# Side-chain replacements in a nanobody against a PqqD family protein

Our target was a PqqD family protein from Alphaproteobacteria.

Target sequence: MIFPPETVFTRSPDPLTTEIDGDVVMMDLASSAYFNLDSIGAAIWARLETPTRFEDLCGELHARYDAPLDIIRRDVAALLADMLTHGLVRKEAT

Starting nanobody, numbered sequentially like the target: QVQLQESGGGLVQPGGSLRLSCAASGTLVEDQDLGWYRQAPGKERELVASIMSSNLLEYAESVEGRFTISRDNVKNTLYLQMNSLKPEDTAMYYCRDFNTDSWGQGTQVTVSS

Here is the predicted structure of the unmutated complex.
Amino acid sequence: MIFPPETVFTRSPDPLTTEIDGDVVMMDLASSAYFNLDSIGAAIWARLETPTRFEDLCGELHARYDAPLDIIRRDVAALLADMLTHGLVRKEAT
Amino acid sequence: QVQLQESGGGLVQPGGSLRLSCAASGTLVEDQDLGWYRQAPGKERELVASIMSSNLLEYAESVEGRFTISRDNVKNTLYLQMNSLKPEDTAMYYCRDFNTDSWGQGTQVTVSS
């Protein structure tokens, strides 16, 4: 699934987070589940400290990583969709 | 048809380690959302760990820091590395493909002195 370029994402305030060796570990207090992000997911998480448009997030990752933009869009969208499902990020209302 | 077959269970002492394998056929593990569940005697089946096709990982609180889920896309196999095993980890362990709601037949893990 791909989001419209103007879709704005931000961190959910609910999970407790810590960084271990470039990875992010997150705990959802409501479910007591633990979630792990690898270094790419941690970079996305860091950027979402402030509300960020999908197209801007993908463009910034494309500037930092040697991968085709189409691959970046697909992979970022997949991770954001899963994070939305688990309440780790939010889409801002339009 | 998706088929999942678990292996690697056995009898182990407290503090020991086991690695469970789930060999998949009829699908590619890299394309699926996959997980490990367990069911202890007299208890409900519970999620132990999952790995999404996006590489988002999830762990139950009871296993966090001790268990690691992973996959090998070349061997088309899902793994659960289980360290620092406790008697409470004794259960039948199942792998599941969330996208097709397919289950393996399970592998028994028994932790006792």

Every structure and every verdict on binding that follows came from computation, and none from experiment.

## N to Y at position 55

We began in the binder's CDR2 with N to Y at position 55, and predicted affinity decreased sharply. The original asparagine had only grazed the target's N36, so you might have taken this for a forgiving position. Yet with tyrosine there, the complex could not be modelled with confidence. Perhaps the large, rigid ring was hard to accommodate, but so faint an original contact did little to explain the loss. The starting design remained our baseline.

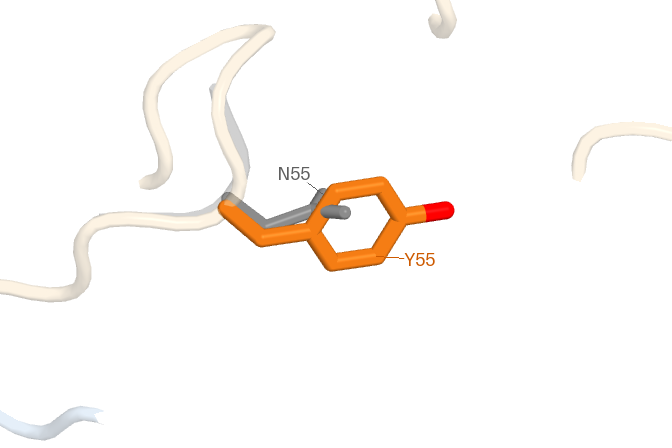
N to Y at binder position 55, with the old side chain gray and the new one orange; target residues, blue in the close-ups, are too distant to be drawn here. Only one of the repeated predictions is pictured each time, with dashes for its possible hydrogen bonds; the text goes by what most predictions agree on, which may be fewer bonds.

## S to N at position 54 and L to M at position 56

This mutant combined S to N at position 54 with L to M at position 56, and it was a far poorer predicted binder. Consider what those two CDR2 residues had been doing. S54 had rested against A78 and L79 on a target helix and hydrogen-bonded to the target's D82. L56 had nestled against the target's F35, D82 and L88. The mutant had no reliable placement, and with two replacements at once, we could not divide the blame.

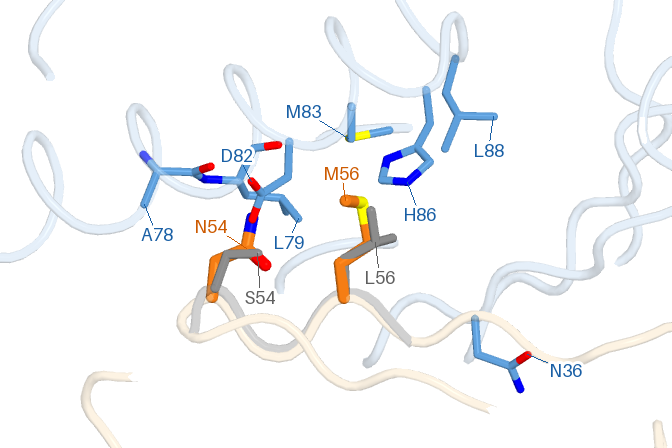
S to N at position 54 and L to M at position 56, laid onto the baseline pose near target residues including A78, L79, D82 and L88.

## Y to M at position 59

With Y to M at position 59, predicted affinity was essentially unchanged. The binder's Y59, also in CDR2, had made a backbone-to-backbone hydrogen bond with Y34 on a target strand, and methionine made the same bond. Since that bond used only main-chain atoms, the tyrosine ring was apparently dispensable. There was no gain, however, so the baseline kept its tyrosine.

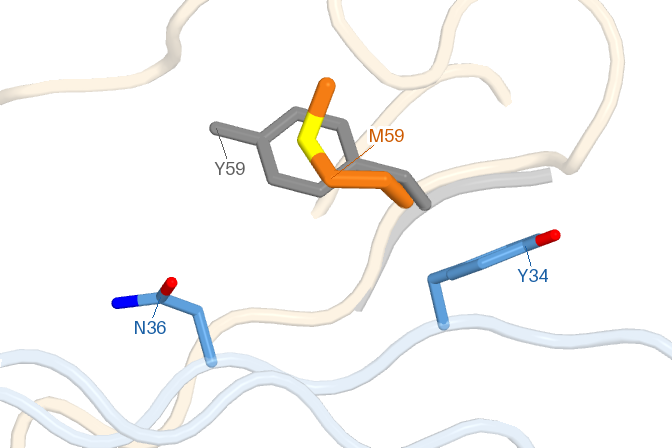
Y to M at binder position 59, beside the target's Y34 and N36.

## S to K at position 54

The mutant with S to K at position 54 came out far behind in the prediction. On paper, a lysine near the target's acidic D82 might have looked attractive. But the serine had already hydrogen-bonded to that residue while lying close against A78 and L79, and the lysine mutant found no convincing way to dock. A long, charged chain was probably more than that spot could hold.

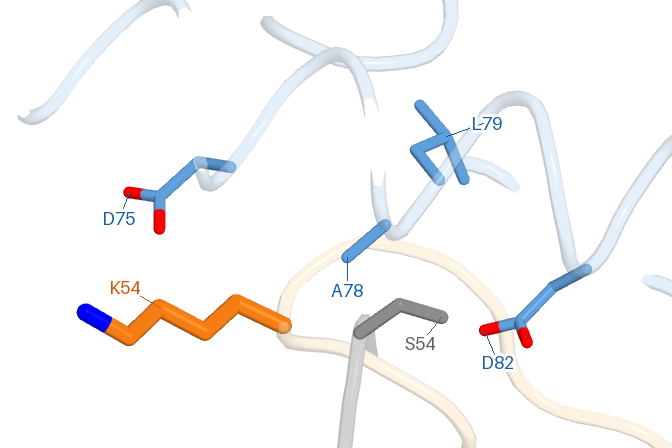
S to K at binder position 54, with the target's D75, A78, L79 and D82.

## S to N at position 54 and L to P at position 57

Next came S to N at position 54 together with L to P at position 57. Predicted affinity decreased steeply. The binder's L57, another CDR2 residue, had leaned on the target's N36 and shared a backbone hydrogen bond with it. Proline has no amide hydrogen and restricts the backbone, so it could have upset that pairing. Then again, the serine facing D82 was gone too, and the unreliable model could not tell us which loss mattered.

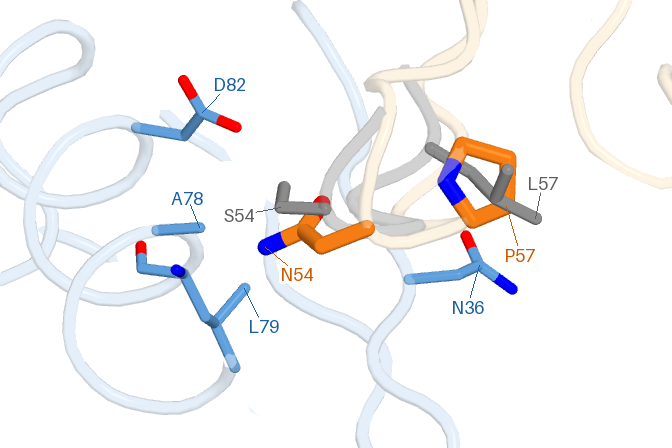
S to N at position 54 and L to P at position 57, overlaid on the baseline pose with the target's N36, A78, L79 and D82.

## L to Y at position 57 and Y to L at position 59

Pairing L to Y at position 57 with Y to L at position 59 gave a much poorer predicted binder. These two residues had formed backbone hydrogen bonds with the target's N36 and Y34, running alongside its strand. In principle both new residues could have done the same, yet no trustworthy complex emerged. Side chains evidently mattered along this stretch, though neither replacement could be singled out.

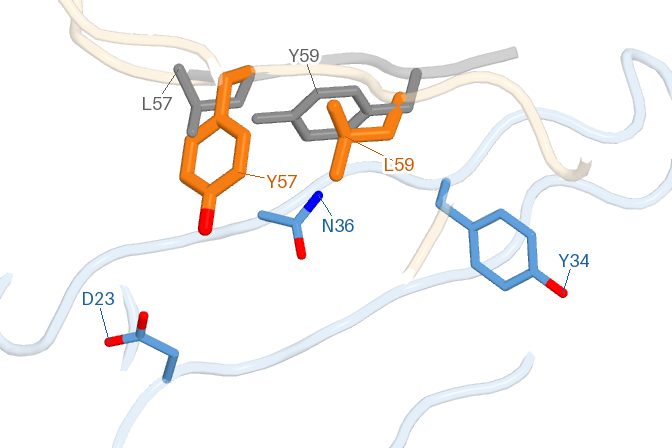
L to Y at binder position 57 and Y to L at position 59, near the target's D23, Y34 and N36.

## S to N at position 54

What about S to N at position 54 by itself? It came out far behind in the prediction. Asparagine can hydrogen-bond, but it is bulkier than serine and may not have fitted against the target's A78, L79 and D82; the binder's position became uncertain. This replacement alone was therefore enough for a large loss, and the earlier double mutants containing it told us little about methionine at 56 or proline at 57.

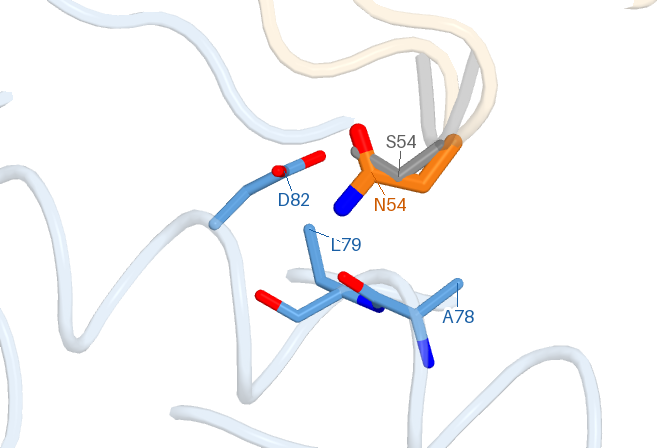
S to N at binder position 54, superimposed on the baseline pose beside the target's A78, L79 and D82.

## L to Y at position 56

Predicted affinity decreased greatly with L to Y at position 56. Leucine had sat among the target's F35, D82 and L88. In the mutant, the binder adopted a different pose, and the tyrosine lay against the target's I2 instead. A reasonable reading was that this partly hydrophobic niche suited a compact aliphatic side chain and had no room for a ring tipped with a hydroxyl.

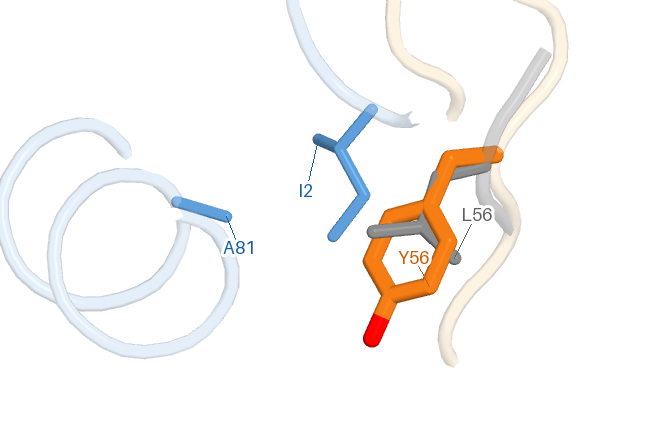
L to Y at position 56, with the old binder laid onto the new pose near the target's I2 and A81.

## S to D at position 54 and L to M at position 57

The mutant carrying S to D at position 54 and L to M at position 57 was a far poorer predicted binder. Neither the serine's bond to the target's D82 nor the backbone pairing with its N36 could be followed, because the docking was too uncertain. Aspartate would have put a negative charge beside D82, which already had the binder's D33, in CDR1, nearby. Repulsion was plausible, but the methionine could also have contributed.

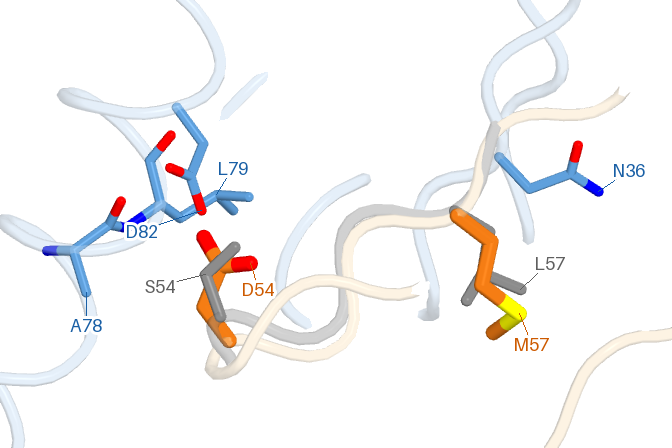
S to D at position 54 and L to M at position 57, placed on the baseline pose with the target's N36, A78, L79 and D82.

## L to K at position 57

With L to K at position 57, predicted affinity increased greatly. Lysine kept the backbone hydrogen bond to the target's N36, gave up the leucine's packing against that residue, and gained no new partner. So the contacts did not explain the improvement. A positive charge may have suited this rather acidic target, but no salt bridge appeared to support that idea. This mutant became the baseline, and K57 was carried forward.

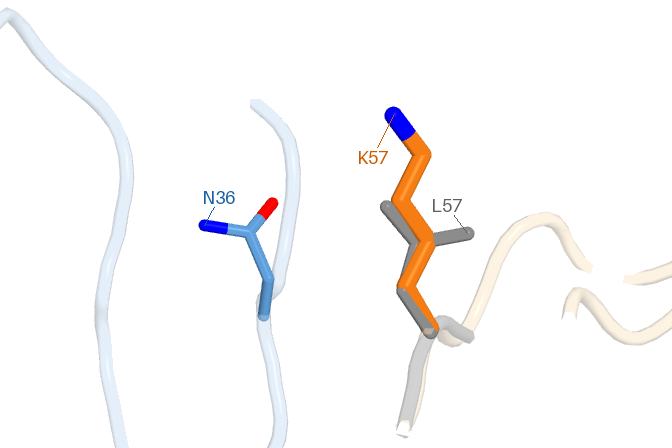
L to K at binder position 57, next to the target's N36.

## S to T at position 54

On the K57 baseline, S to T at position 54 came out far behind in the prediction. Look at how little had changed: threonine still touched the target's A78 and L79, still hydrogen-bonded to D82, and now pressed against D82 as well. The contacts alone gave no warning. The extra methyl group may have crowded the helix, which would fit the losses with larger residues here.

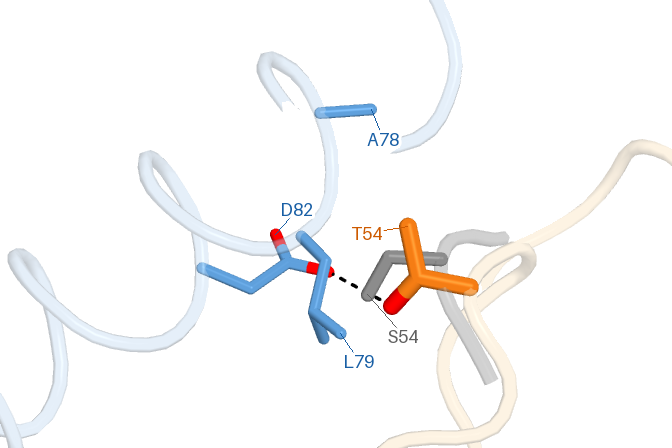
S to T at binder position 54, against the target's A78, L79 and D82.

## L to Y at position 56, with K57 present

L to Y at position 56, now made alongside K57, again produced a much poorer predicted binder. The leucine's contacts with the target's F35, D82 and L88 gave way to a complex with no dependable arrangement. Seeing the loss in two backgrounds strengthened the inference that tyrosine was too bulky or too polar for this niche.

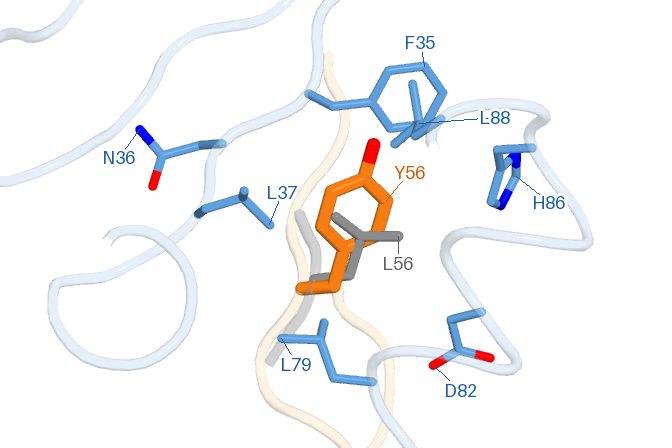
L to Y at position 56, overlaid on the baseline pose among target residues including F35, D82, H86 and L88.

## K to A at position 57

Predicted affinity decreased sharply with K to A at position 57. The lysine's only evident contact had been its backbone hydrogen bond to the target's N36, which alanine should also have been able to make. Nevertheless, the mutant could not be placed reliably. Leucine had supported a bound pose and lysine had done much better, so side-chain length may have helped, with charge adding something further. The contacts left that question open.

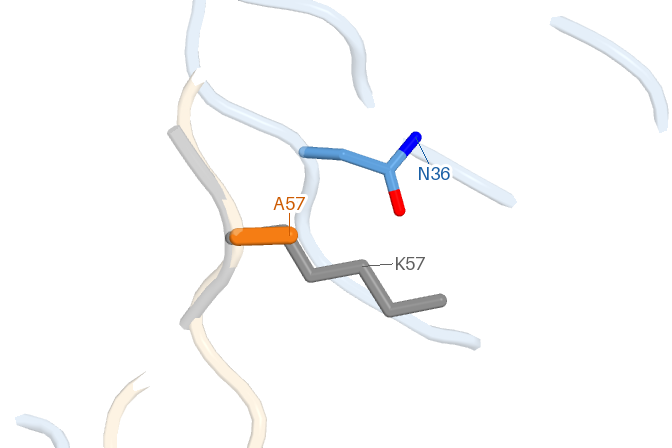
K to A at binder position 57, superimposed on the baseline pose by the target's N36.

## E to L at position 58

The mutant with E to L at position 58 was a poorer predicted binder. In CDR2, the glutamate had lain against the target's A33 and F35, and leucine touched the same two residues. You might have expected those nonpolar neighbours to prefer leucine. Perhaps the unbranched stem of glutamate fitted better, or its charged tip suited the surroundings, but the contacts did not distinguish the two. We kept E58.

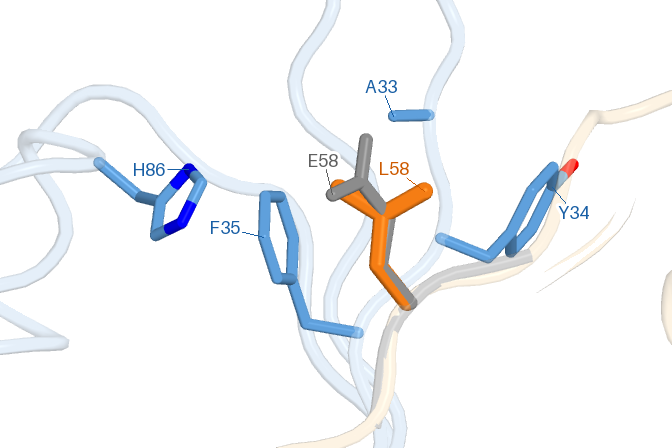
E to L at binder position 58, with the target's A33, Y34, F35 and H86.

## S to V at position 54

S to V at position 54 came out far behind in the prediction. Valine might have seemed a match for the target's A78 and L79, but it had no hydroxyl to offer D82, and no credible complex formed. Since threonine had also lost ground while keeping that hydrogen bond, added bulk was the likelier common cause.

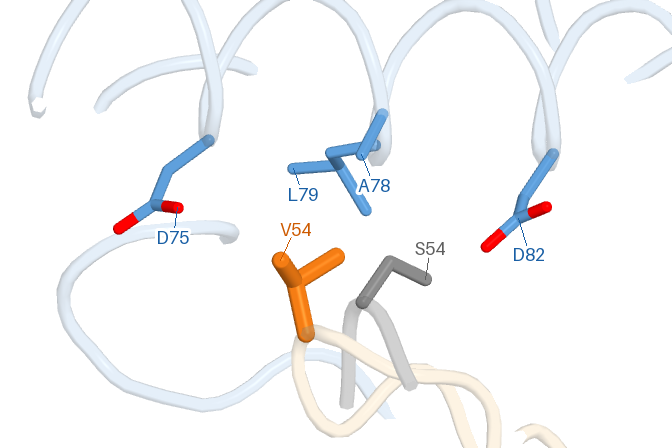
S to V at binder position 54, near the target's D75, A78, L79 and D82.

## N to R at position 55

N to R at position 55 gave a better predicted binder. In the baseline, asparagine had just brushed the target's N36 and D38. Arginine formed a salt bridge with D38, in a target loop, and that probably accounted for the gain. Recall that tyrosine had fared badly here in the starting design: size alone was apparently less useful than a flexible reach ending in a positive charge. R55 joined K57 in the baseline.

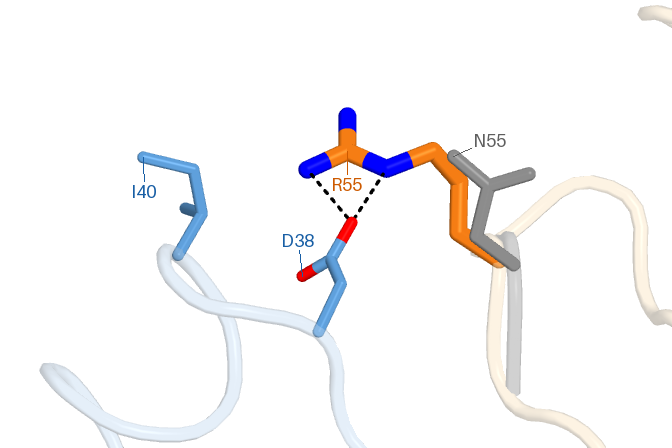
N to R at binder position 55, with the target's D38 and I40.

## M to A at position 52 and Y to W at position 59

When M to A at position 52 was combined with Y to W at position 59, predicted affinity increased. The methionine, in CDR2, had rested on the target's D82, which alanine hardly reached. Tryptophan preserved the backbone hydrogen bond to the target's Y34 and spread its broad ring over V25, Y34, F35 and N36. That added packing was an appealing explanation, but removing a greasy side chain from beside D82 might also have helped. Neither replacement was tested alone, and both were kept.

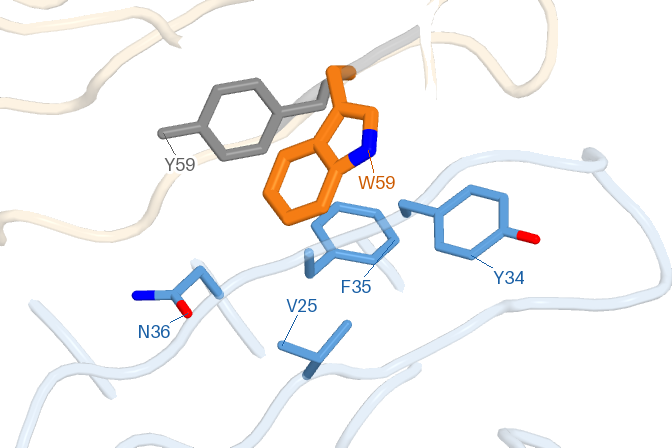
Y to W at binder position 59, against the target's V25, Y34, F35 and N36.

## The resulting design

That mutant was the best overall, carrying A52, R55, K57 and W59. It was a far better predicted binder than the starting nanobody, and its interface was modelled with confidence.

Final sequence: QVQLQESGGGLVQPGGSLRLSCAASGTLVEDQDLGWYRQAPGKERELVASIASSRLKEWAESVEGRFTISRDNVKNTLYLQMNSLKPEDTAMYYCRDFNTDSWGQGTQVTVSS

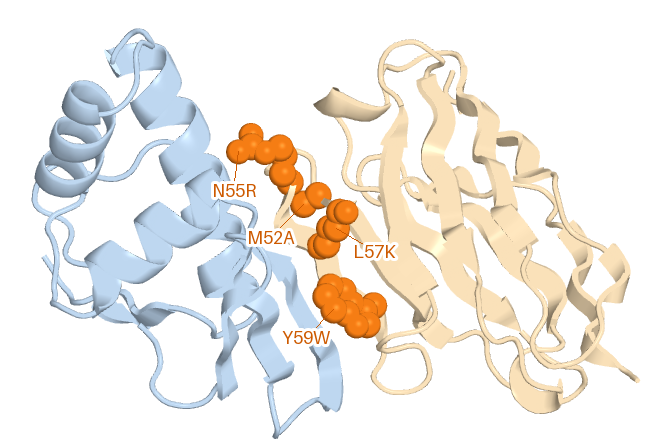
The whole final complex, with the target pale blue, the binder pale orange and the side chains that differ from the start as orange spheres.

## What this target wanted from a binder

The predictions favored a CDR2 that lay along the target's strand, with binder positions 57 and 59 making backbone hydrogen bonds to N36 and Y34. Lysine did best at 57, for reasons the contacts left unclear. Tryptophan at 59 covered the surface from V25 to N36, although its benefit was seen only together with alanine at 52. The binder's framework residues E61 and E64, never varied, extended the interface over the target's S32 and Y34.

Against the target's helix, the predictions favored tiny, hydroxyl-bearing serine at 54 for D82, and compact leucine at 56 between F35 and D82. At 55 they favored a long, positive side chain reaching the target's D38, and at 58 they preferred glutamate to leucine. The replacements to avoid, by the same predictions, were anything larger than serine at 54, tyrosine at 55 or 56, and alanine at 57.